A binder for this site on the HTH luxR-type domain-containing protein from Pontibacter has to cover an exposed hydrophobic helix surface while accommodating the acidic and basic side chains around it. All structures and binding outcomes described here are computed, and none has been measured.

Target sequence: MSLKQLFDRYYTRLVHFSAQITGSTQAAEDVVQEAFIKYWNQQSDVTPHPLAVKSYLYTAVKHASLNFVRHQKVKAGYAVDFDDTAVEDSLESAIIHAEVLAELHRALSTLPAVCQQVSRMCYLNGMKNQEVAQELGISVNSVKTHKQRALQLLRLQLRPELFALVVFLN

Starting minibinder, 78 residues: STDALVDRLERAAEAVARKPRSGERGRYIKLFLRFTERYIASVRRRLARGEDDDDDDTGQDVRLVLEIAIDLLERDFA

Predicted starting complex, target first:
């Protein structure tokens, strides 16, 4: 995914996310622009997987938004009641989520073609069994069979703690 | 029954939650336990609305998820 494609897809979402933290759309736009500049400068250290890139950008924007709030507290001389524990839990969850998705994408690429298609539609795109059946031109029972086979194969390829989190992606 | 699977999942999750854990694996297991708690609540709300239909695709998927989660907690994370 090119930098332009990432910008077109995520810029507005990241600005909304940052503005909820900073309280300022202008500050949020500055934060998000800097995050994309950092991403561009650090591409060799960031995973090429699109979902990992998404998580990297959200993490970078969150960090910069929190730094902005901290500097604004000092500048304004006000005490701000801010729950750092809740913020760090959200960041840790985003990083873990990106790691799970990256490993899932790697493991999916090793599956038989139909199992891979069914798994991507069900677990990554959130499609229901009947929607997958219509899209692929197969029976709903065939979709269920491929889902079960995919989970069996994924369980063999993923560490148990990562596989456990895949179970709840849908 | 789905009720019985939910109760078993909750007990298995509570047993795993009592064990001290650290490191990367421990963080993933703790996150899985949080998801499990949310999922139990979700299934119980569905059952309270009377949506426990064995022929429904959602009901069959729910039982599959419950069985896999129980197996992970009782075998891999025990």

Binder helices 2 and 3 lie against target F163, A164, L165 and F168, and the loop between them approaches target K144 and K147. All mutations are in the binder. Each mutant is built from and compared with the reference, the best design up to that point.

## Mutant 1: R25S

R25, in helix 2, lies against target E161 and forms a salt bridge with it. The R25S variant is predicted to bind about as well as the starting design, which remains the reference. Serine keeps the contact and hydrogen-bonds to E161, which may compensate for the lost charge pair.

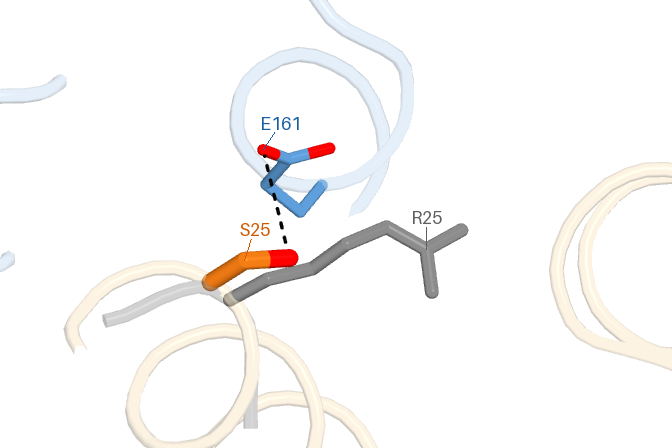
R25S beside target E161, with the old side chain in gray, the new one in orange and the target residue in blue. Here and below, any dashes link polar atoms that lie close in one sampled model; some don't hold up in repeat predictions, and the text doesn't count them.

## Mutant 2: I29K, Q60A, L72V

I29 in helix 2 grazes target E161, loop residue Q60 hydrogen-bonds to target K144, and L72 in helix 3 rests on target R155, F163 and A164. For this variant, predicted affinity declines sharply, and the mutations are discarded. The complex cannot be modelled reliably, so the new contacts are unknown. Lost packing at position 72 is one plausible cause among the three changes.

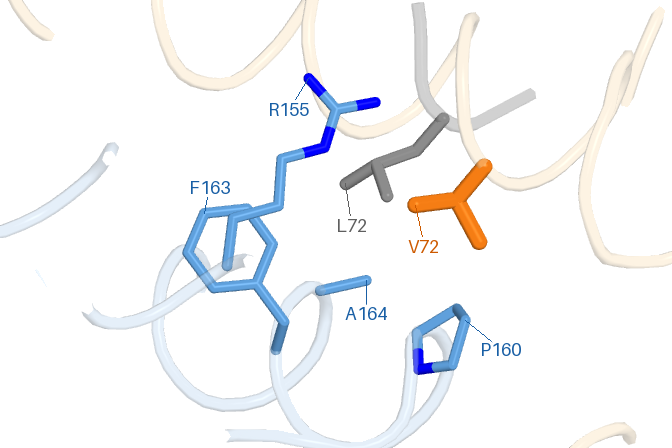
L72V with target R155, P160, F163 and A164.

## Mutant 3: T58N

T58, in the loop, has no lasting contact with the target. The computed change in binding for T58N is an increase, and this mutant becomes the reference.

Asparagine lies against target N170, and the loop changes partners. Binder D55 replaces D57 in the salt bridge to target K144, while binder D57 and G59 gain backbone hydrogen bonds to target K128 and N129, respectively. The links from binder Q60 to target K144 and binder D61 to target K147 disappear. Replacing a β-branched residue may let the loop adopt a better-fitting shape.

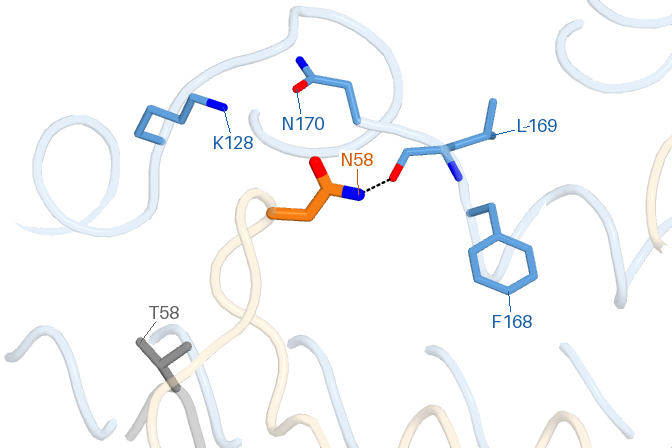
T58N, with the old binder overlaid on the new pose, near target K128, F168, L169 and N170.

## Mutant 4: R63S

R63, in helix 3, does not consistently reach the target. The R63S variant is expected to bind about the same and is not retained. Serine also lacks a steady partner, consistent with a position outside the interface.

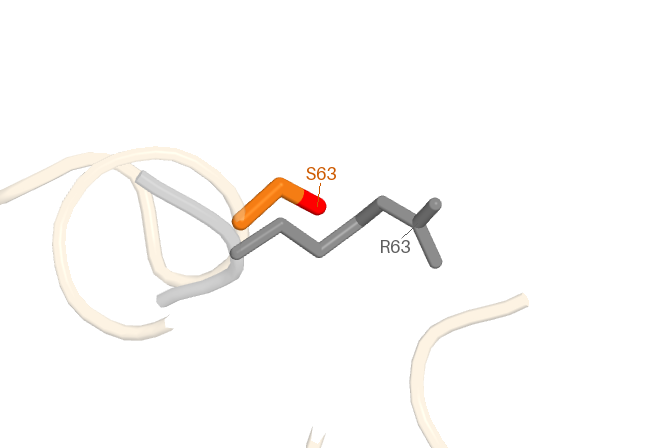
R63S, with no target residue near enough to be drawn.

## Mutant 5: F35Y

F35, in helix 2, sits against target L165 and F168. For the F35Y variant, predicted affinity improves, and the mutation joins T58N in the reference. Tyrosine preserves both hydrophobic contacts, while binder D57 loses its backbone hydrogen bond to target K128. The added hydroxyl has no evident target partner, so the contacts do not explain the gain.

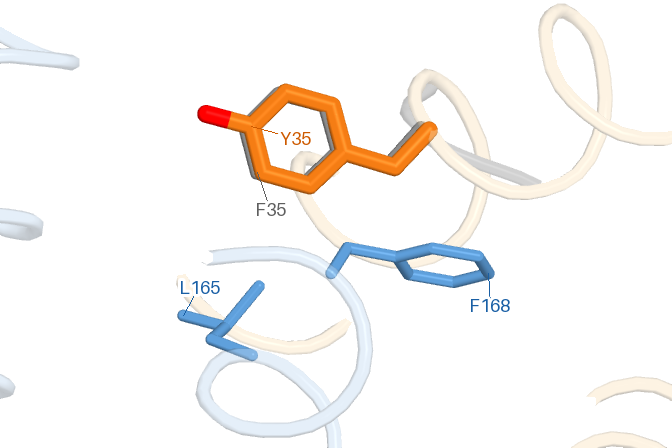
F35Y with target L165 and F168.

## Mutant 6: L64F, I68F, D71I

Along helix 3, L64 contacts target Q148, I68 contacts target F163, and D71 forms a salt bridge with target R155. Computed binding shows essentially no change for the three mutations, and the reference stands.

Both phenylalanines reach target L151, F68 also adds target Q152 and R155, and binder N58 gains a backbone hydrogen bond to target K147. However, I71 only brushes R155, and binder L72 loses contact with it. The broader packing may be offset by the lost salt bridge.

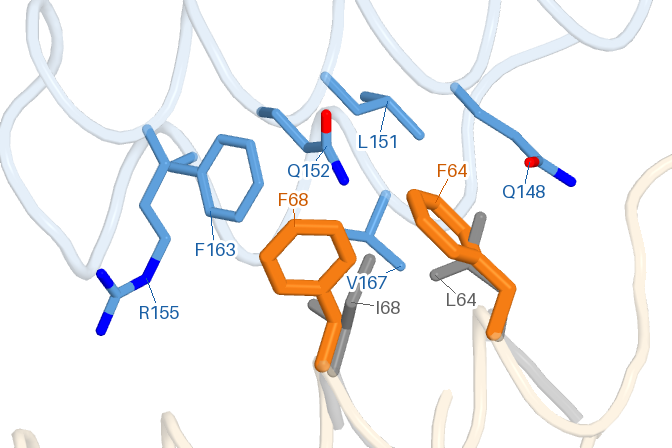
I68F and L64F with target Q148, L151, Q152, R155, F163 and V167.

## Mutant 7: L31H

L31, in helix 2, makes hydrophobic contact with target I96 and L165. The L31H variant is predicted to bind much like the reference and is set aside. Histidine keeps I96, gives up L165 and hydrogen-bonds to target S93. This apparently even trade suggests that the position borders both polar and nonpolar surface.

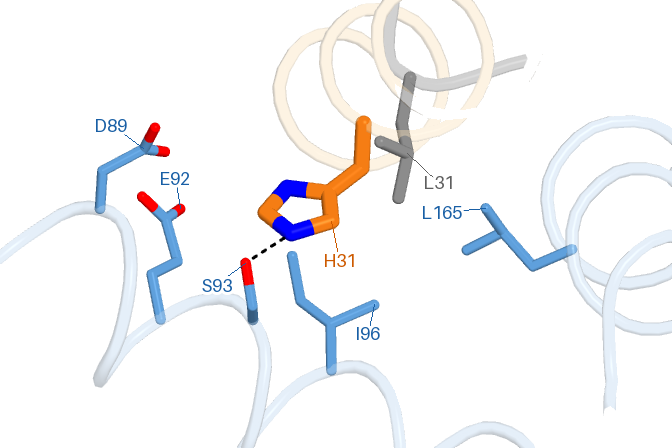
L31H with target D89, E92, S93, I96 and L165.

## Mutant 8: R27D, F32Y, N58Q

In helix 2 of the reference, R27 lightly touches target E92 and I96, and F32 covers target A164 and F168. Loop residue N58 meets target N170. For this variant, modelled affinity declines, and none of the mutations is kept.

Y32 retains both partners, Q58 hydrogen-bonds with target K128 and N170, and binder Q60 bonds to the backbone of target V167, so the contacts offer no clear explanation. D27 only grazes I96 but brings negative charge toward an acidic region, and the Y32 hydroxyl may be costly to bury.

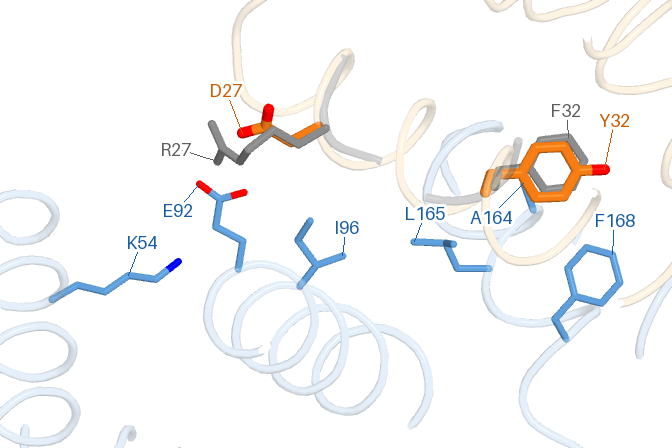
F32Y and R27D with target K54, E92, I96, A164, L165 and F168.

## Mutant 9: L31W, L72V, F77W

L31 in helix 2 contacts target I96 and L165. In helix 3, L72 contacts target R155, F163 and A164, and F77 contacts target P160, E161 and A164. The computed change in binding is a large decrease, leaving the reference in place.

V72 keeps only A164, and W77 only E161. W31 leaves L165 and spreads over target D89, E92, S93 and I96. Binder K30 and R34 gain salt bridges on that side, while binder R25 and D76 lose theirs to target E161 and R155. Poorer helix 3 packing probably contributes, although no mutation is isolated.

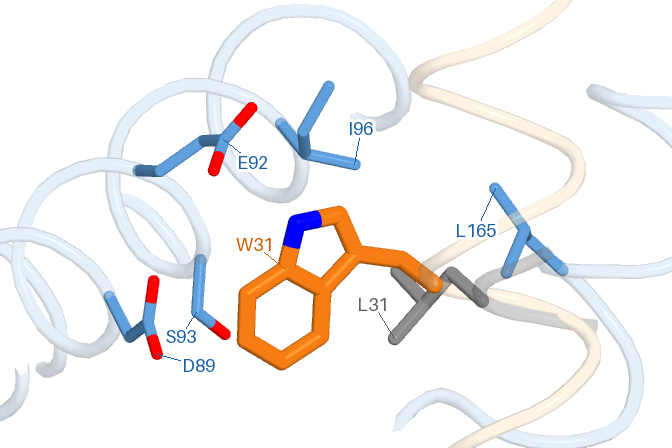
L31W with target D89, E92, S93, I96 and L165.

## Mutant 10: E24D, L31Q, Y35K

In helix 2, E24 sits near the like charge of target E99, L31 contacts target I96 and L165, and Y35 contacts target L165 and F168. This variant is predicted to bind better, and all three mutations enter the reference.

The shorter D24 has no steady target contact, and binder R27 now forms a salt bridge with E99. Q31 keeps both of leucine's partners and hydrogen-bonds to target S93. K35 still lies on F168, presumably through its methylene groups, and binder N58 gains a backbone hydrogen bond to target K147. Reduced repulsion and added polar pairing may together account for the gain.

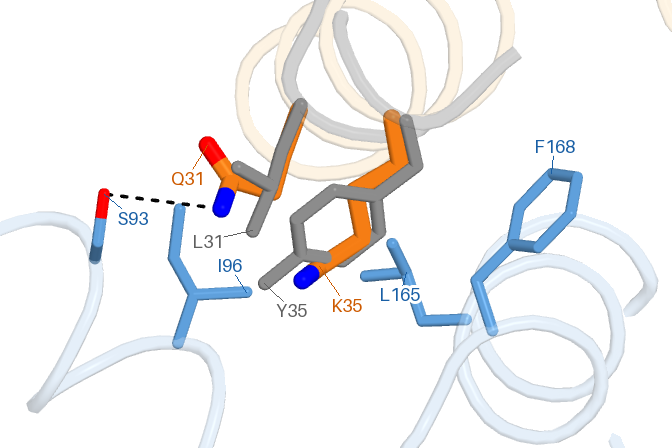
L31Q and Y35K with target S93, I96, L165 and F168.

## Mutant 11: R34E, L72M, F77M

R34 in helix 2 skims target S93, while L72 and F77 in helix 3 together cover target R155, P160, E161, F163 and A164. For this variant, expected affinity declines, and the reference is unchanged.

E34 has no stable partner, M72 trades R155 for P160, and M77 makes only marginal contact. Binder K35 gains target L165, but binder R27 loses its bridge to target E99. Flexible methionines may fit this surface less well, though the charge reversal could also contribute.

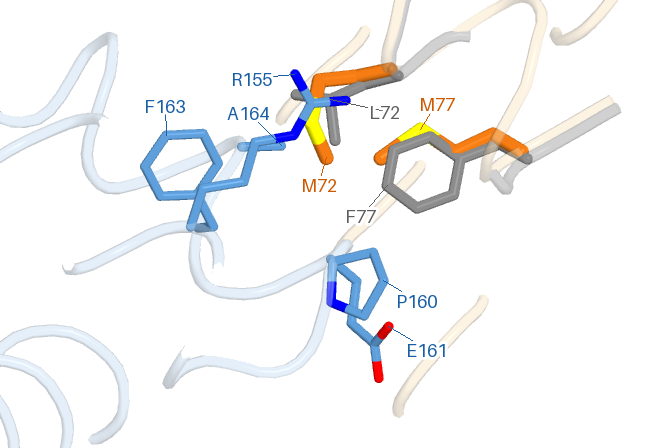
L72M and F77M with target R155, P160, E161, F163 and A164.

## Mutant 12: F32M

F32, in helix 2, rests on target A164 and F168. The computed effect of F32M is a large decrease in binding, and it is dropped. Methionine contacts target A164 and L165 but not F168, and binder F77 loses A164. New contacts from binder T36 to F168 and binder D57 to target K128 do not compensate. The aromatic ring probably both engages F168 and supports neighboring packing.

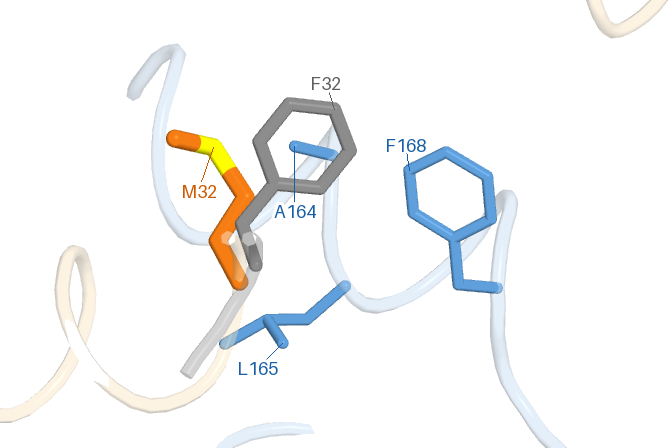
F32M with target A164, L165 and F168.

## Mutant 13: R27W

R27, in helix 2, now lies along target I96 and pairs with target E99. The R27W variant is predicted to bind far worse and is rejected. Tryptophan contacts target S93 and I96 but cannot form the salt bridge, and binder Q31 loses its hydrogen bond to S93 and its contact with target L165. The likely cost combines lost charge pairing with crowding of Q31.

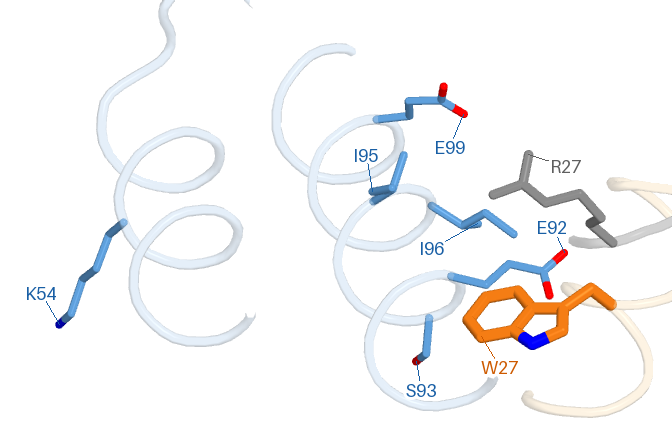
R27W with target K54, E92, S93, I95, I96 and E99.

## Mutant 14: R25S, Y28I, L64D

In helix 2, R25 pairs with target E161, while Y28 sits among target I96, E161, L162 and L165 and hydrogen-bonds to target E99. L64 in helix 3 touches target Q148. For this variant, predicted affinity declines, so the reference stays.

S25 and D64 hydrogen-bond to E161 and Q148, respectively. I28 loses L162 and E99, and binder R27 also loses its E99 bridge, although R27, K35 and Q60 gain other contacts. Because R25S alone is neutral in the starting design, Y28I or L64D is the likelier cause.

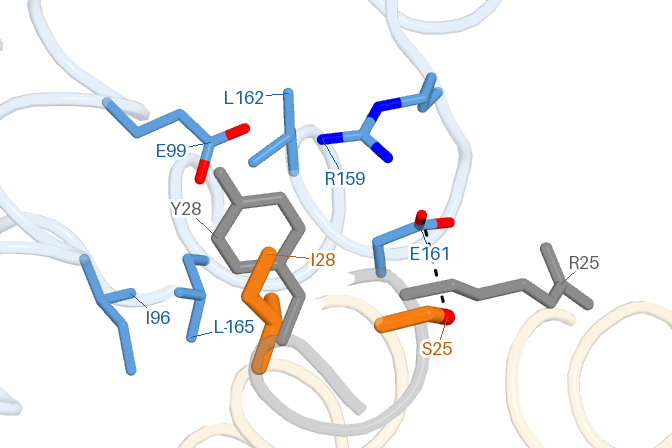
Y28I and R25S with target I96, E99, R159, E161, L162 and L165.

## Mutant 15: Q31Y, T36S, N58S

In helix 2, Q31 hydrogen-bonds to target S93 and contacts target I96 and L165, while T36 grazes target F168. Loop residue N58 bonds with target K147 and N170. The modelled change in binding is a decrease, and the mutations are not carried forward.

Y31 keeps the packing without the hydrogen bond, although binder R34 now bonds to S93. S36 remains marginal, and S58 keeps its hydrogen bonds but no longer packs against N170. The losses at positions 31 and 58 may both matter.

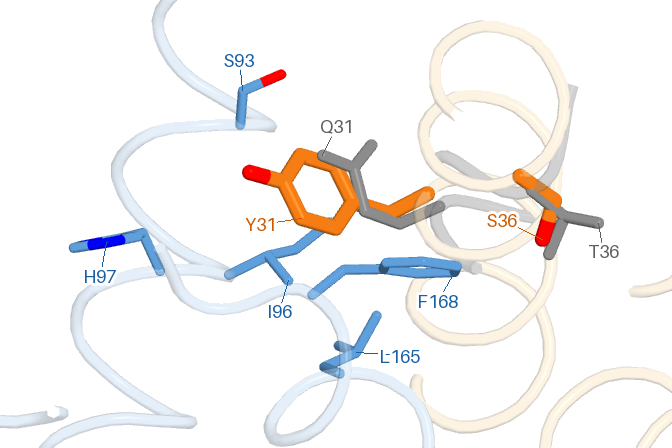
Q31Y and T36S with target S93, I96, H97, L165 and F168.

## Mutant 16: R34K

R34, in helix 2, only just reaches target S93. The R34K variant is predicted to bind about the same, and arginine stays. Lysine keeps the charge and has no persistent contact, suggesting that the glancing interaction contributes little.

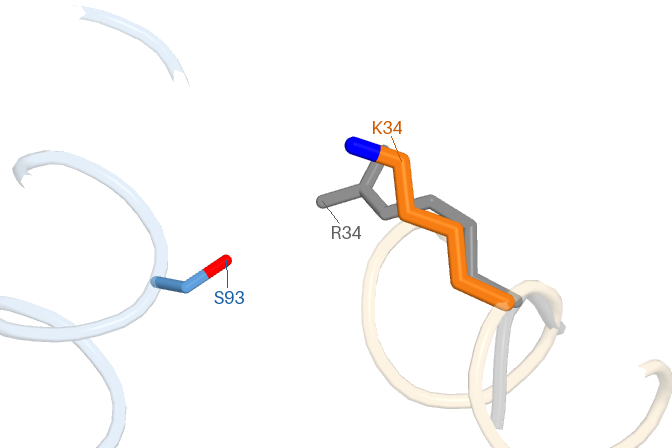
R34K with target S93.

## Mutant 17: I29V

I29, in helix 2, makes slight contact with target E161. For the I29V variant, computed affinity holds steady, and the reference is retained. Valine touches E161 just as lightly, so the extra carbon appears dispensable.

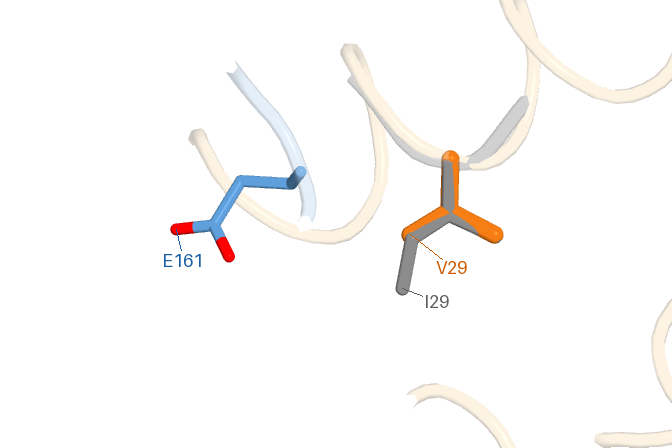
I29V with target E161.

## Final design and site preferences

The best design is mutant 10, which carries E24D, L31Q, F35K and T58N relative to the start. It is predicted to bind far better than the starting design, with a confidently modelled interface.

Final sequence: STDALVDRLERAAEAVARKPRSGDRGRYIKQFLRKTERYIASVRRRLARGEDDDDDDNGQDVRLVLEIAIDLLERDFA

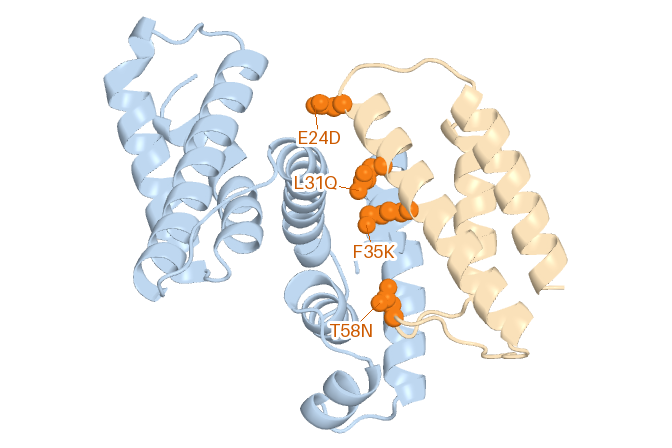
The final complex, with the target in pale blue, the binder in pale orange and side chains that differ from the start as orange spheres.

The predictions favor a closely fitted hydrophobic center, most clearly phenylalanine at binder position 32 against target A164 and F168. Binder Y28, L72 and F77 also appear worth preserving, although that evidence comes from combined mutations. Position 35 can contact target F168 with either an aromatic ring or lysine.

Around this center, the models favor complementary polar groups: arginine at binder position 27 for target E99 and asparagine at 58 beside target N170. Glutamine at 31, bonding to target S93, and the shorter aspartate at 24 are favored as part of a combination. Binder D71 and D76 pair with target R155, while positions 25, 29, 34 and 63 tolerate the single substitutions tested.

The predictions argue against removing the ring at 32, placing a bulky neutral residue at 27, or loosening the packing at 72 and 77. Extra peripheral contacts are not expected to make up for those losses.